# Fitting a helical minibinder to a VOC domain-containing protein

The starting design is a 67-residue minibinder that lays two helices against its target, a VOC domain-containing protein.

Target: MVTNVNHLHIKTADPGKTAQWFVKNLGAKIAAENRSGERVSFRLDLHGLALNVTDFIEGQKLGQHYGMEHLALDTDDIAGEVKRLKAAGARILEERQLPDGRHVCFFEGPEGVRLEVMEVLK

Starting binder: NKKKERLERQAEALYEILSAYGEDFLKEEYKEYGGSDKDVEKALKRFKKQRDGYYEYLSELVESQYS

Co-folded model of the target and the binder:
């Protein structure tokens, strides 16, 4: 079953400006800041909803676009959730394993939005 | 059910965020990049569809899995 919204991923050319917009206007809190060279990324907490705010990710297989790029959902049964999606005829975009061993599956939802289901390690 | 309640609150927060982000931030961002009024209108229409798509999926999923 899906158990939690892991994050909404927002891609932006200026992650700092975008993160501050959410802090100032919607009362978000910065939960994490990561820097790699000149690039910066943020994880925000907006009233229990996590936002990942980044520029384009180097090496990403799926196409990237600025704006709302995908919604990620946690599941306690990744194999069951992926099977359910395939049986329902969902368009699967990518299945892969993260470096930490978690399996993930990207697929299309209503209006062509990109969704992700993520394994929660027990 | 605590998981159902959390997912419902997250769906509501997601809808509110996507409404505010699409309207206020996109107008500001497109003006900064020299976008036309038509470009802004097109981007806002796309964001509203995305908002509806995300909200619809999550809401229906919660209803189906936690009914």
């Amino acid at each position: 079953m899906v158990t939690n919204v892991n994050h909404l991923h927002i891609k932006t050319a200026d992650p700092g400006k975008t993160a501050q917009w959410f802090v100032k206007n919607l009362g978000a809190k910065i939960a994490a800041e990561n820097r790699s060279g000149e690039r910066v990324s943020f994880r925000l907490d907006l009233h229990g909803l996590a936002l990942n705010v980044t520029d384009f990710i180097e090496g990403q297989k799926l196409g990237q676009h600025y704006g709302m790029e995908h919604l990620a959902l946690d599941t306690d049964d990744i194999a069951g959730e992926v099977k359910r999606l395939k049986a329902a005829g969902a368009r699967i975009l990518e299945e892969r394993q993260l470096p930490d061993g978690r399996h993930v599956c990207f697929f299309e939802g209503p209006e062509g939005v990109r969704l992700e289901v993520m394994e929660v390690l027990k | 059910n605590k998981k159902k309640e959390r997912l419902e609150r997250q769906a509501e927060a997601l809808y509110e965020i996507l409404s505010a982000y699409g309207e206020d931030f996109l107008k500001e961002e497109y003006k900064e990049y020299g976008g036309s009024d038509k470009d802004v209108e097109k981007a806002l229409k796309r964001f509203k569809k995305q908002r509806d798509g995300y909200y619809e999926y999550l809401s229906e999923l919660v209803e189906s899995q936690y009914s």

Helix 1 runs from the target's T3, N4 and V5, across a nonpolar strand surface, to its helix residue W21. Helix 2 covers target M68, L71, P110 and L115 and ends beside M1. All structures and binding effects here are computed, not measured, and may be mistaken.

Each step is compared with the baseline, the best design so far.

## 1. Q10H

Q: Binder Q10 hydrogen-bonds to target N4 and the backbone of V5. What does histidine do here?

A: Predicted affinity is far lower, and the binder can no longer be placed reliably. A rigid ring probably cannot reproduce the reach and geometry of glutamine's amide.

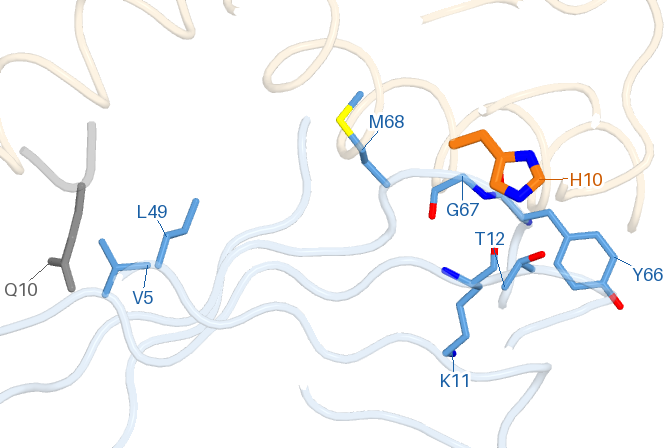
Q10H laid onto the earlier pose near target V5 and L49, with the old side chain gray, the new one orange and target residues blue. Throughout, dashed lines are the polar contacts of just the one model drawn; some don't hold up in repeat predictions, and the text doesn't count them.

## 2. L7R

Q: Binder L7 rests against target V2, T3 and N4. How does arginine compare?

A: It is expected to hurt badly, and no dependable bound arrangement emerges. A long, charged side chain may be hard to accommodate so close to the target's strand.

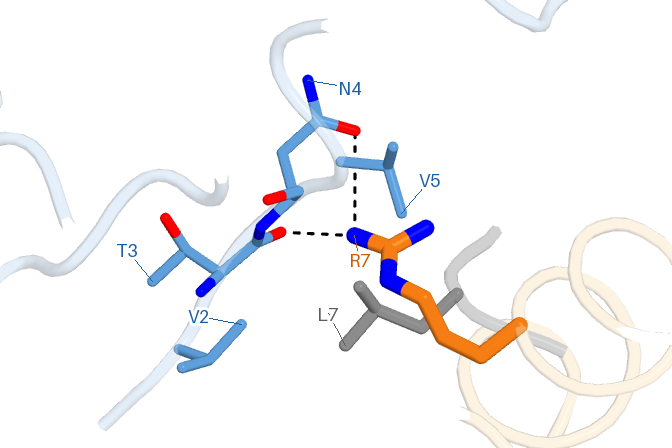
L7R beside target V2, T3, N4 and V5.

## 3. Y57F and Y66E

Q: Binder Y57 contacts target L73, F107, P110 and L115 and hydrogen-bonds to R84. Binder Y66 touches target M1 and bonds to V2's backbone. What follows from phenylalanine at 57 and glutamate at 66?

A: Computed binding hardly moves, so the baseline stays. F57 lies against target L71, L73, P110 and L115, while E66 has no lasting partner. The ring at 57 seems more important than its hydroxyl.

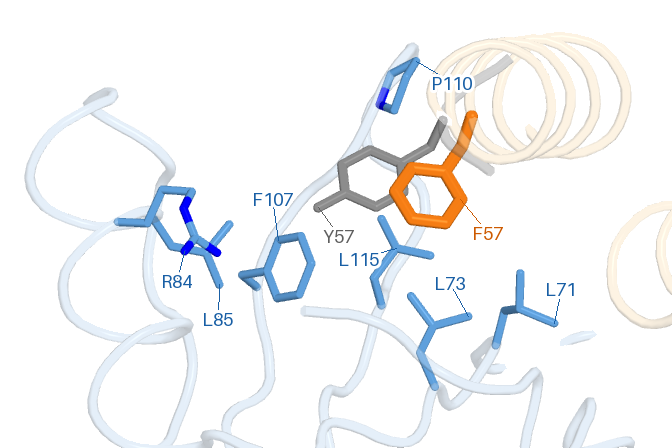
Y57F among target L71, L73, R84, F107, P110 and L115.

## 4. Q10N and F25H

Q: Binder Q10 bonds to target N4 and V5, and binder F25 lies on target T18 and W21. What happens with asparagine at 10 and histidine at 25?

A: The pair is predicted to be severely damaging, leaving the binder's placement uncertain. Asparagine may be too short for glutamine's bonds, which would fit step 1, but H25 could contribute too.

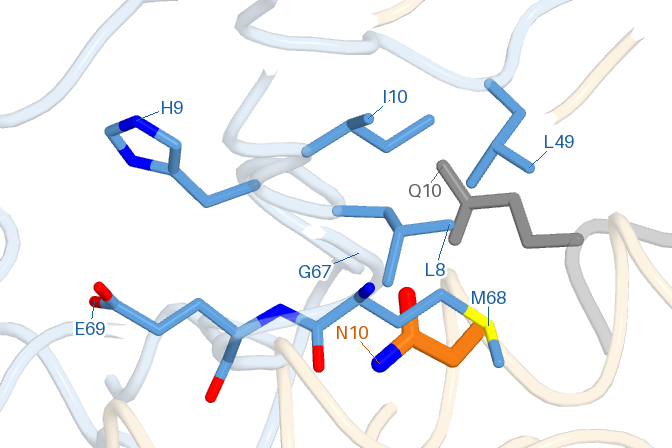
Q10N laid onto the earlier pose near target L8, I10, L49 and M68.

## 5. Y21R and Y57D

Q: Binder Y21 meets target I10 and F22, and binder Y57 covers the patch around target F107 and L115. How do arginine at 21 and aspartate at 57 fare?

A: Computed binding goes down. R21 only grazes target W21, and D57 touches just P110 and E111. Both replacements put charge on nonpolar surface, so either could be responsible.

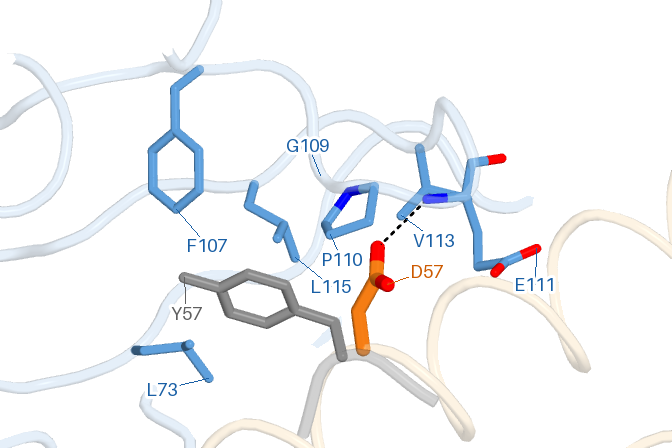
Y57D near target L73, F107, P110, E111 and L115.

## 6. F25L and L58A

Q: Binder F25 touches target T18 and W21, and binder L58 touches target V5. What comes of shrinking them to leucine and alanine?

A: Predicted affinity is lower. L25 keeps target W21 but loses T18, and A58 makes no steady contact. Lost nonpolar coverage at 58 is a plausible cause, though the two replacements are not separated.

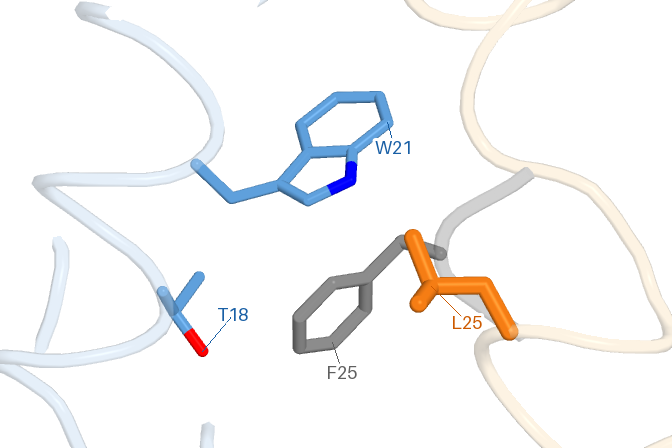
F25L beside target T18 and W21.

## 7. Y54L

Q: Binder Y54 contacts target M68, H70, L71, V113 and L115 and hydrogen-bonds to R114's backbone. What does leucine make of this site?

A: The replacement is expected to help, and it enters the baseline. L54 keeps only target L71, but binder L14 now reaches target V5, and binder Q50 bonds to the backbone of target E111. A smaller side chain may let the helices settle better; a residue with many contacts need not be the best fit.

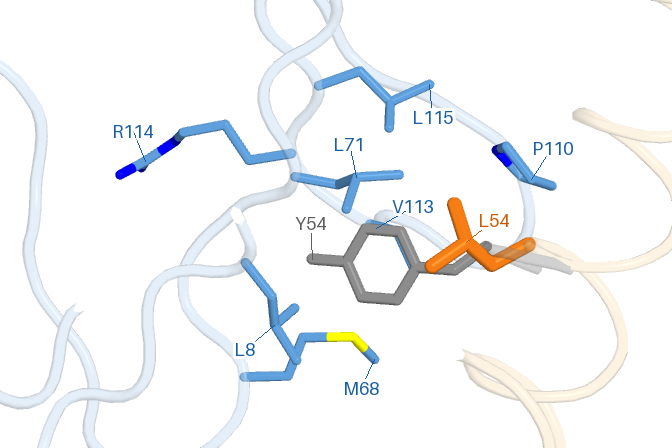
Y54L among target M68, L71, V113, R114 and L115.

## 8. F25Y and G53A

Q: In the new baseline, binder F25 lies along target K17, T18 and W21, while binder G53 skims target P110. What do an added hydroxyl at 25 and a methyl at 53 bring?

A: Predicted affinity is about the same, and the pair is not kept. Y25 adds hydrogen bonds to target T18, and A53 contacts P110 and E111. Binder F47 loses target M68, so gains and losses may cancel.

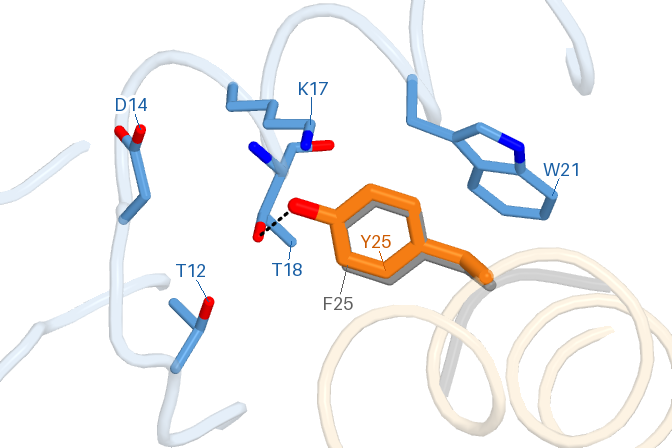
F25Y beside target K17, T18 and W21.

## 9. Y33Q

Q: Binder Y33 touches target A13 and Y66 and bonds to A13's backbone. What changes with glutamine?

A: The replacement is predicted to be tolerated, without displacing the baseline. Q33 keeps both neighbours but loses the hydrogen bond, which apparently contributes little at these target loops.

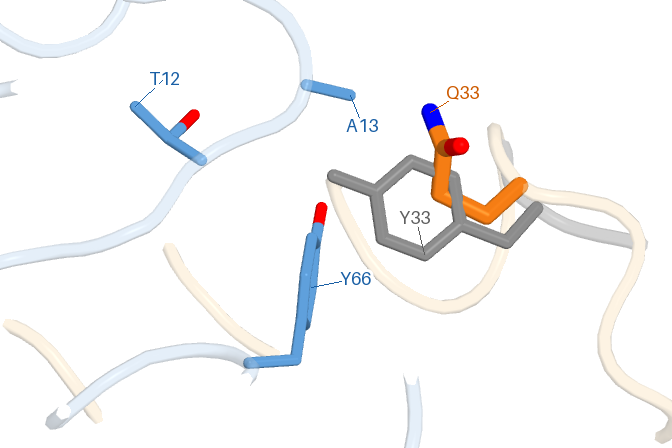
Y33Q near target T12, A13 and Y66.

## 10. Y21F

Q: Binder Y21 sits against target I10, W21 and F22. What is the effect of phenylalanine, which lacks its hydroxyl?

A: Computed binding holds level, and the baseline keeps tyrosine. F21 retains those contacts and adds target T18, suggesting that the ring does the work in this nonpolar spot.

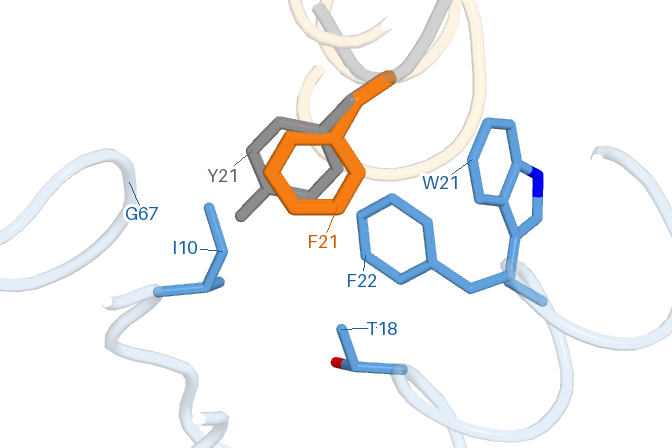
Y21F among target I10, T18, W21 and F22.

## 11. E32Q and L58I

Q: Binder E32 forms a salt bridge with target K17, and binder L58 now contacts target L71 and L73. How do glutamine at 32 and isoleucine at 58 compare?

A: They are expected neither to help nor to hurt, and are set aside. Q32 only brushes target K17, while I58 keeps L71. The salt bridge looks dispensable, perhaps because water competes for both charges.

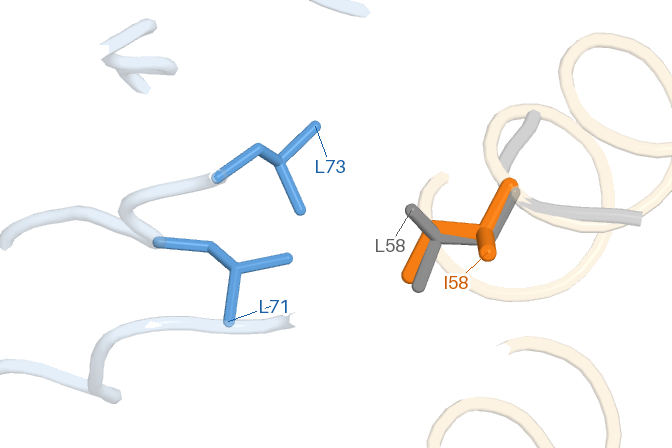
L58I beside target L71 and L73.

## 12. F47R

Q: Binder F47 leans on M68 in a target loop. What does arginine do in its place?

A: Predicted affinity drops. R47 scarcely reaches target M68, although binder Q50 and L54 now touch it. Methionine's nonpolar side chain probably suits a broad ring better than a charged group.

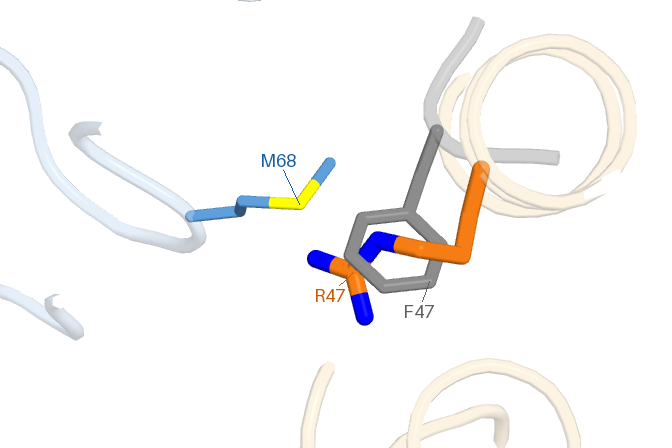
F47R beside target M68.

## 13. F47V and Y66L

Q: Binder F47 touches target M68, and binder Y66 meets target M1 and V2. What results from valine at 47 and leucine at 66?

A: The pair is predicted to be damaging. V47 makes only glancing contact with target Y66, G67 and M68, and L66 has no stable partner. Since step 3 tolerates losing the binder's Y66 contacts, valine's short reach is the likelier cause.

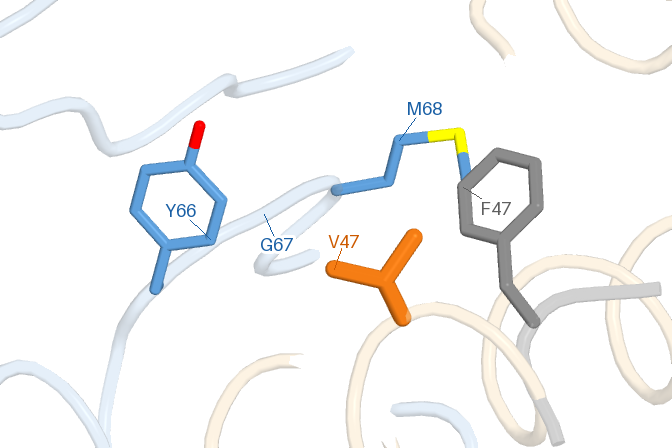
F47V near target Y66, G67 and M68.

## 14. R6W

Q: Binder R6 hydrogen-bonds to target N4 and the backbone of T3. How does tryptophan fare?

A: Computed binding goes down sharply. W6 keeps a bond to target N4 but loses T3, and binder Q10 loses its bond to V5's backbone. The bulky ring seems to disturb the neighbouring polar network.

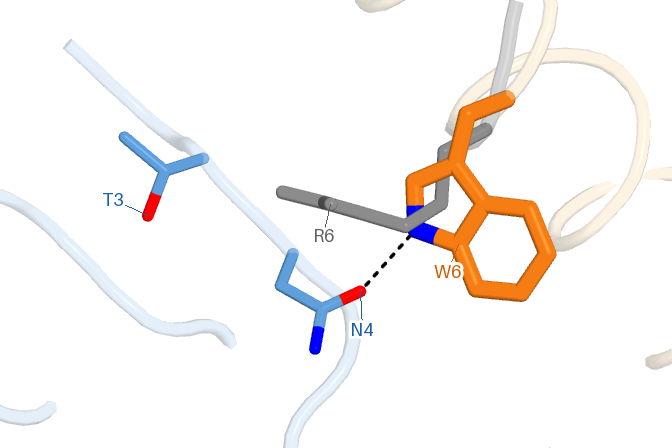
R6W beside target T3 and N4.

## 15. G53A and Y57W

Q: Binder G53 lightly touches target P110, and binder Y57 now contacts target F107, P110 and L115. What follows from alanine at 53 and tryptophan at 57?

A: Together they are predicted to be advantageous, and both join the baseline. A53 meets target P110 and E111, while W57 extends the ring's contacts to L73. The larger ring probably fills this patch better, and alanine generally favors helices. G53A brings no net gain alongside F25Y in step 8, which points toward tryptophan without isolating it.

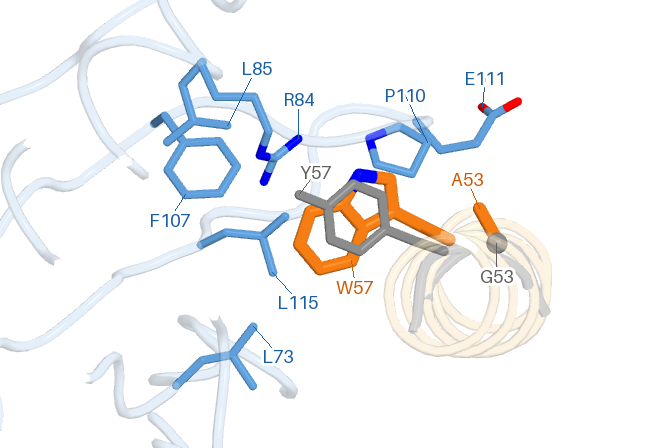
Y57W and G53A near target L73, F107, P110, E111 and L115.

## 16. K49N and R51Q

Q: Binder K49 touches target E111, and binder R51 grazes target M68. What happens when neutral asparagine and glutamine take their places?

A: Predicted affinity is essentially unchanged, so the baseline stands. N49 and Q51 make much the same contacts, suggesting that neither positive charge matters much.

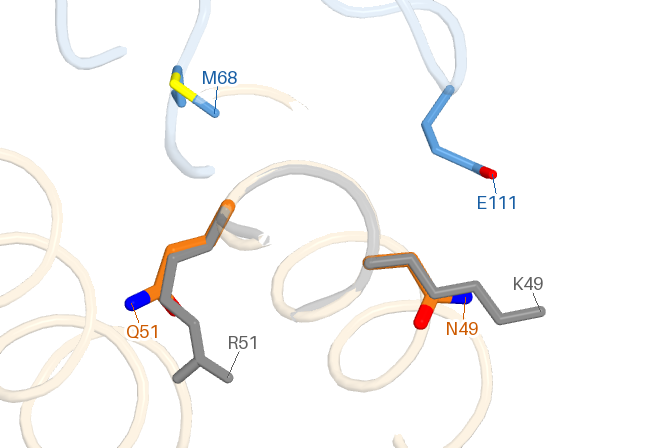
K49N and R51Q near target E111 and M68.

## 17. F25E

Q: Binder F25 lies against target K17, T18 and W21. What does glutamate do here?

A: It is expected to make little difference and is not carried forward. E25 loses target T18, still touches W21 and forms a salt bridge with K17. That pairing may repay the loss of the ring, which also cautions against blaming position 25 for steps 4 and 6.

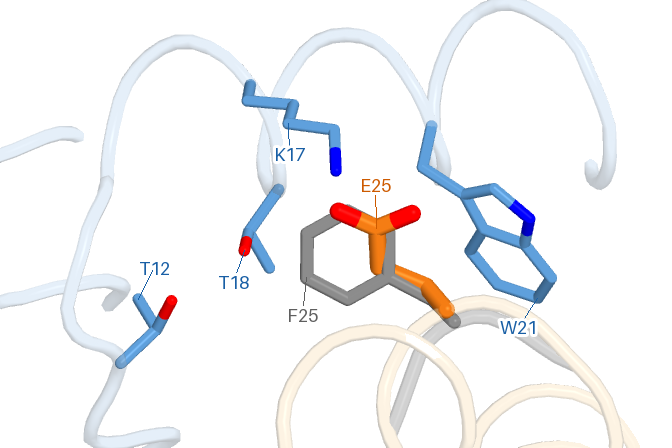
F25E beside target K17, T18 and W21.

## 18. Q50I and R51F

Q: Binder Q50 bonds to target E111's backbone and touches V113, while binder R51 skims target M68. How do nonpolar isoleucine at 50 and phenylalanine at 51 compare?

A: Predicted affinity is much lower. I50 keeps target V113 but cannot make the hydrogen bond. F51 reaches target L8 and M68, both of which binder L18 loses. The missing bond, crowding by the new ring, or both may explain the result.

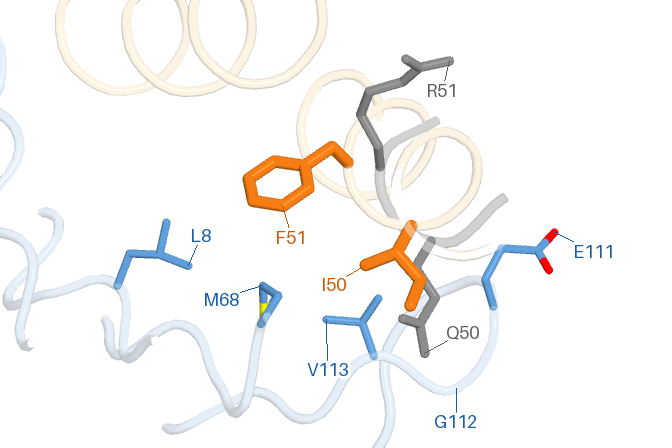
Q50I and R51F near target L8, M68, E111 and V113.

## What this target wants from a binder

The best design carries G53A, Y54L and Y57W. It has a confidently modelled interface and far higher predicted affinity than the start.

Final binder: NKKKERLERQAEALYEILSAYGEDFLKEEYKEYGGSDKDVEKALKRFKKQRDALYEWLSELVESQYS

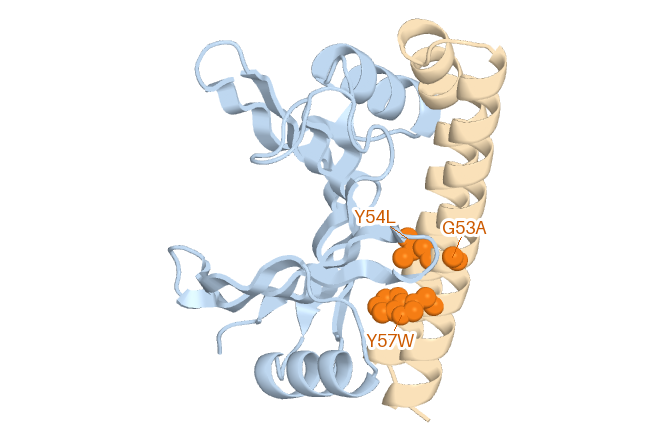
The final complex, with the target pale blue, the binder pale orange and side chains that differ from the start as orange spheres.

On helix 1, the predictions favor keeping binder R6, L7 and Q10 against target V2 through V5: precise hydrogen bonding on either side of a leucine. Binder L14, I17 and L18 cover the nonpolar strands, and an aromatic ring at 21 suits target I10 and F22.

On helix 2, they favor phenylalanine at 47 near the target's M68 loop, glutamine at 50 for E111's backbone, and leucine over tyrosine at 54. Alanine at 53 with tryptophan at 57 suits the patch around target P110, and leucine or isoleucine serves at 58. Binder positions 25, 32, 33, 49 and 66 appear more forgiving.

The predictions argue against reshaping side chains at binder 6 and 10, putting charge at 7 or 47 or at 21 and 57 together, and making 50 and 51 both nonpolar. Fit appears to matter more than simply adding contacts.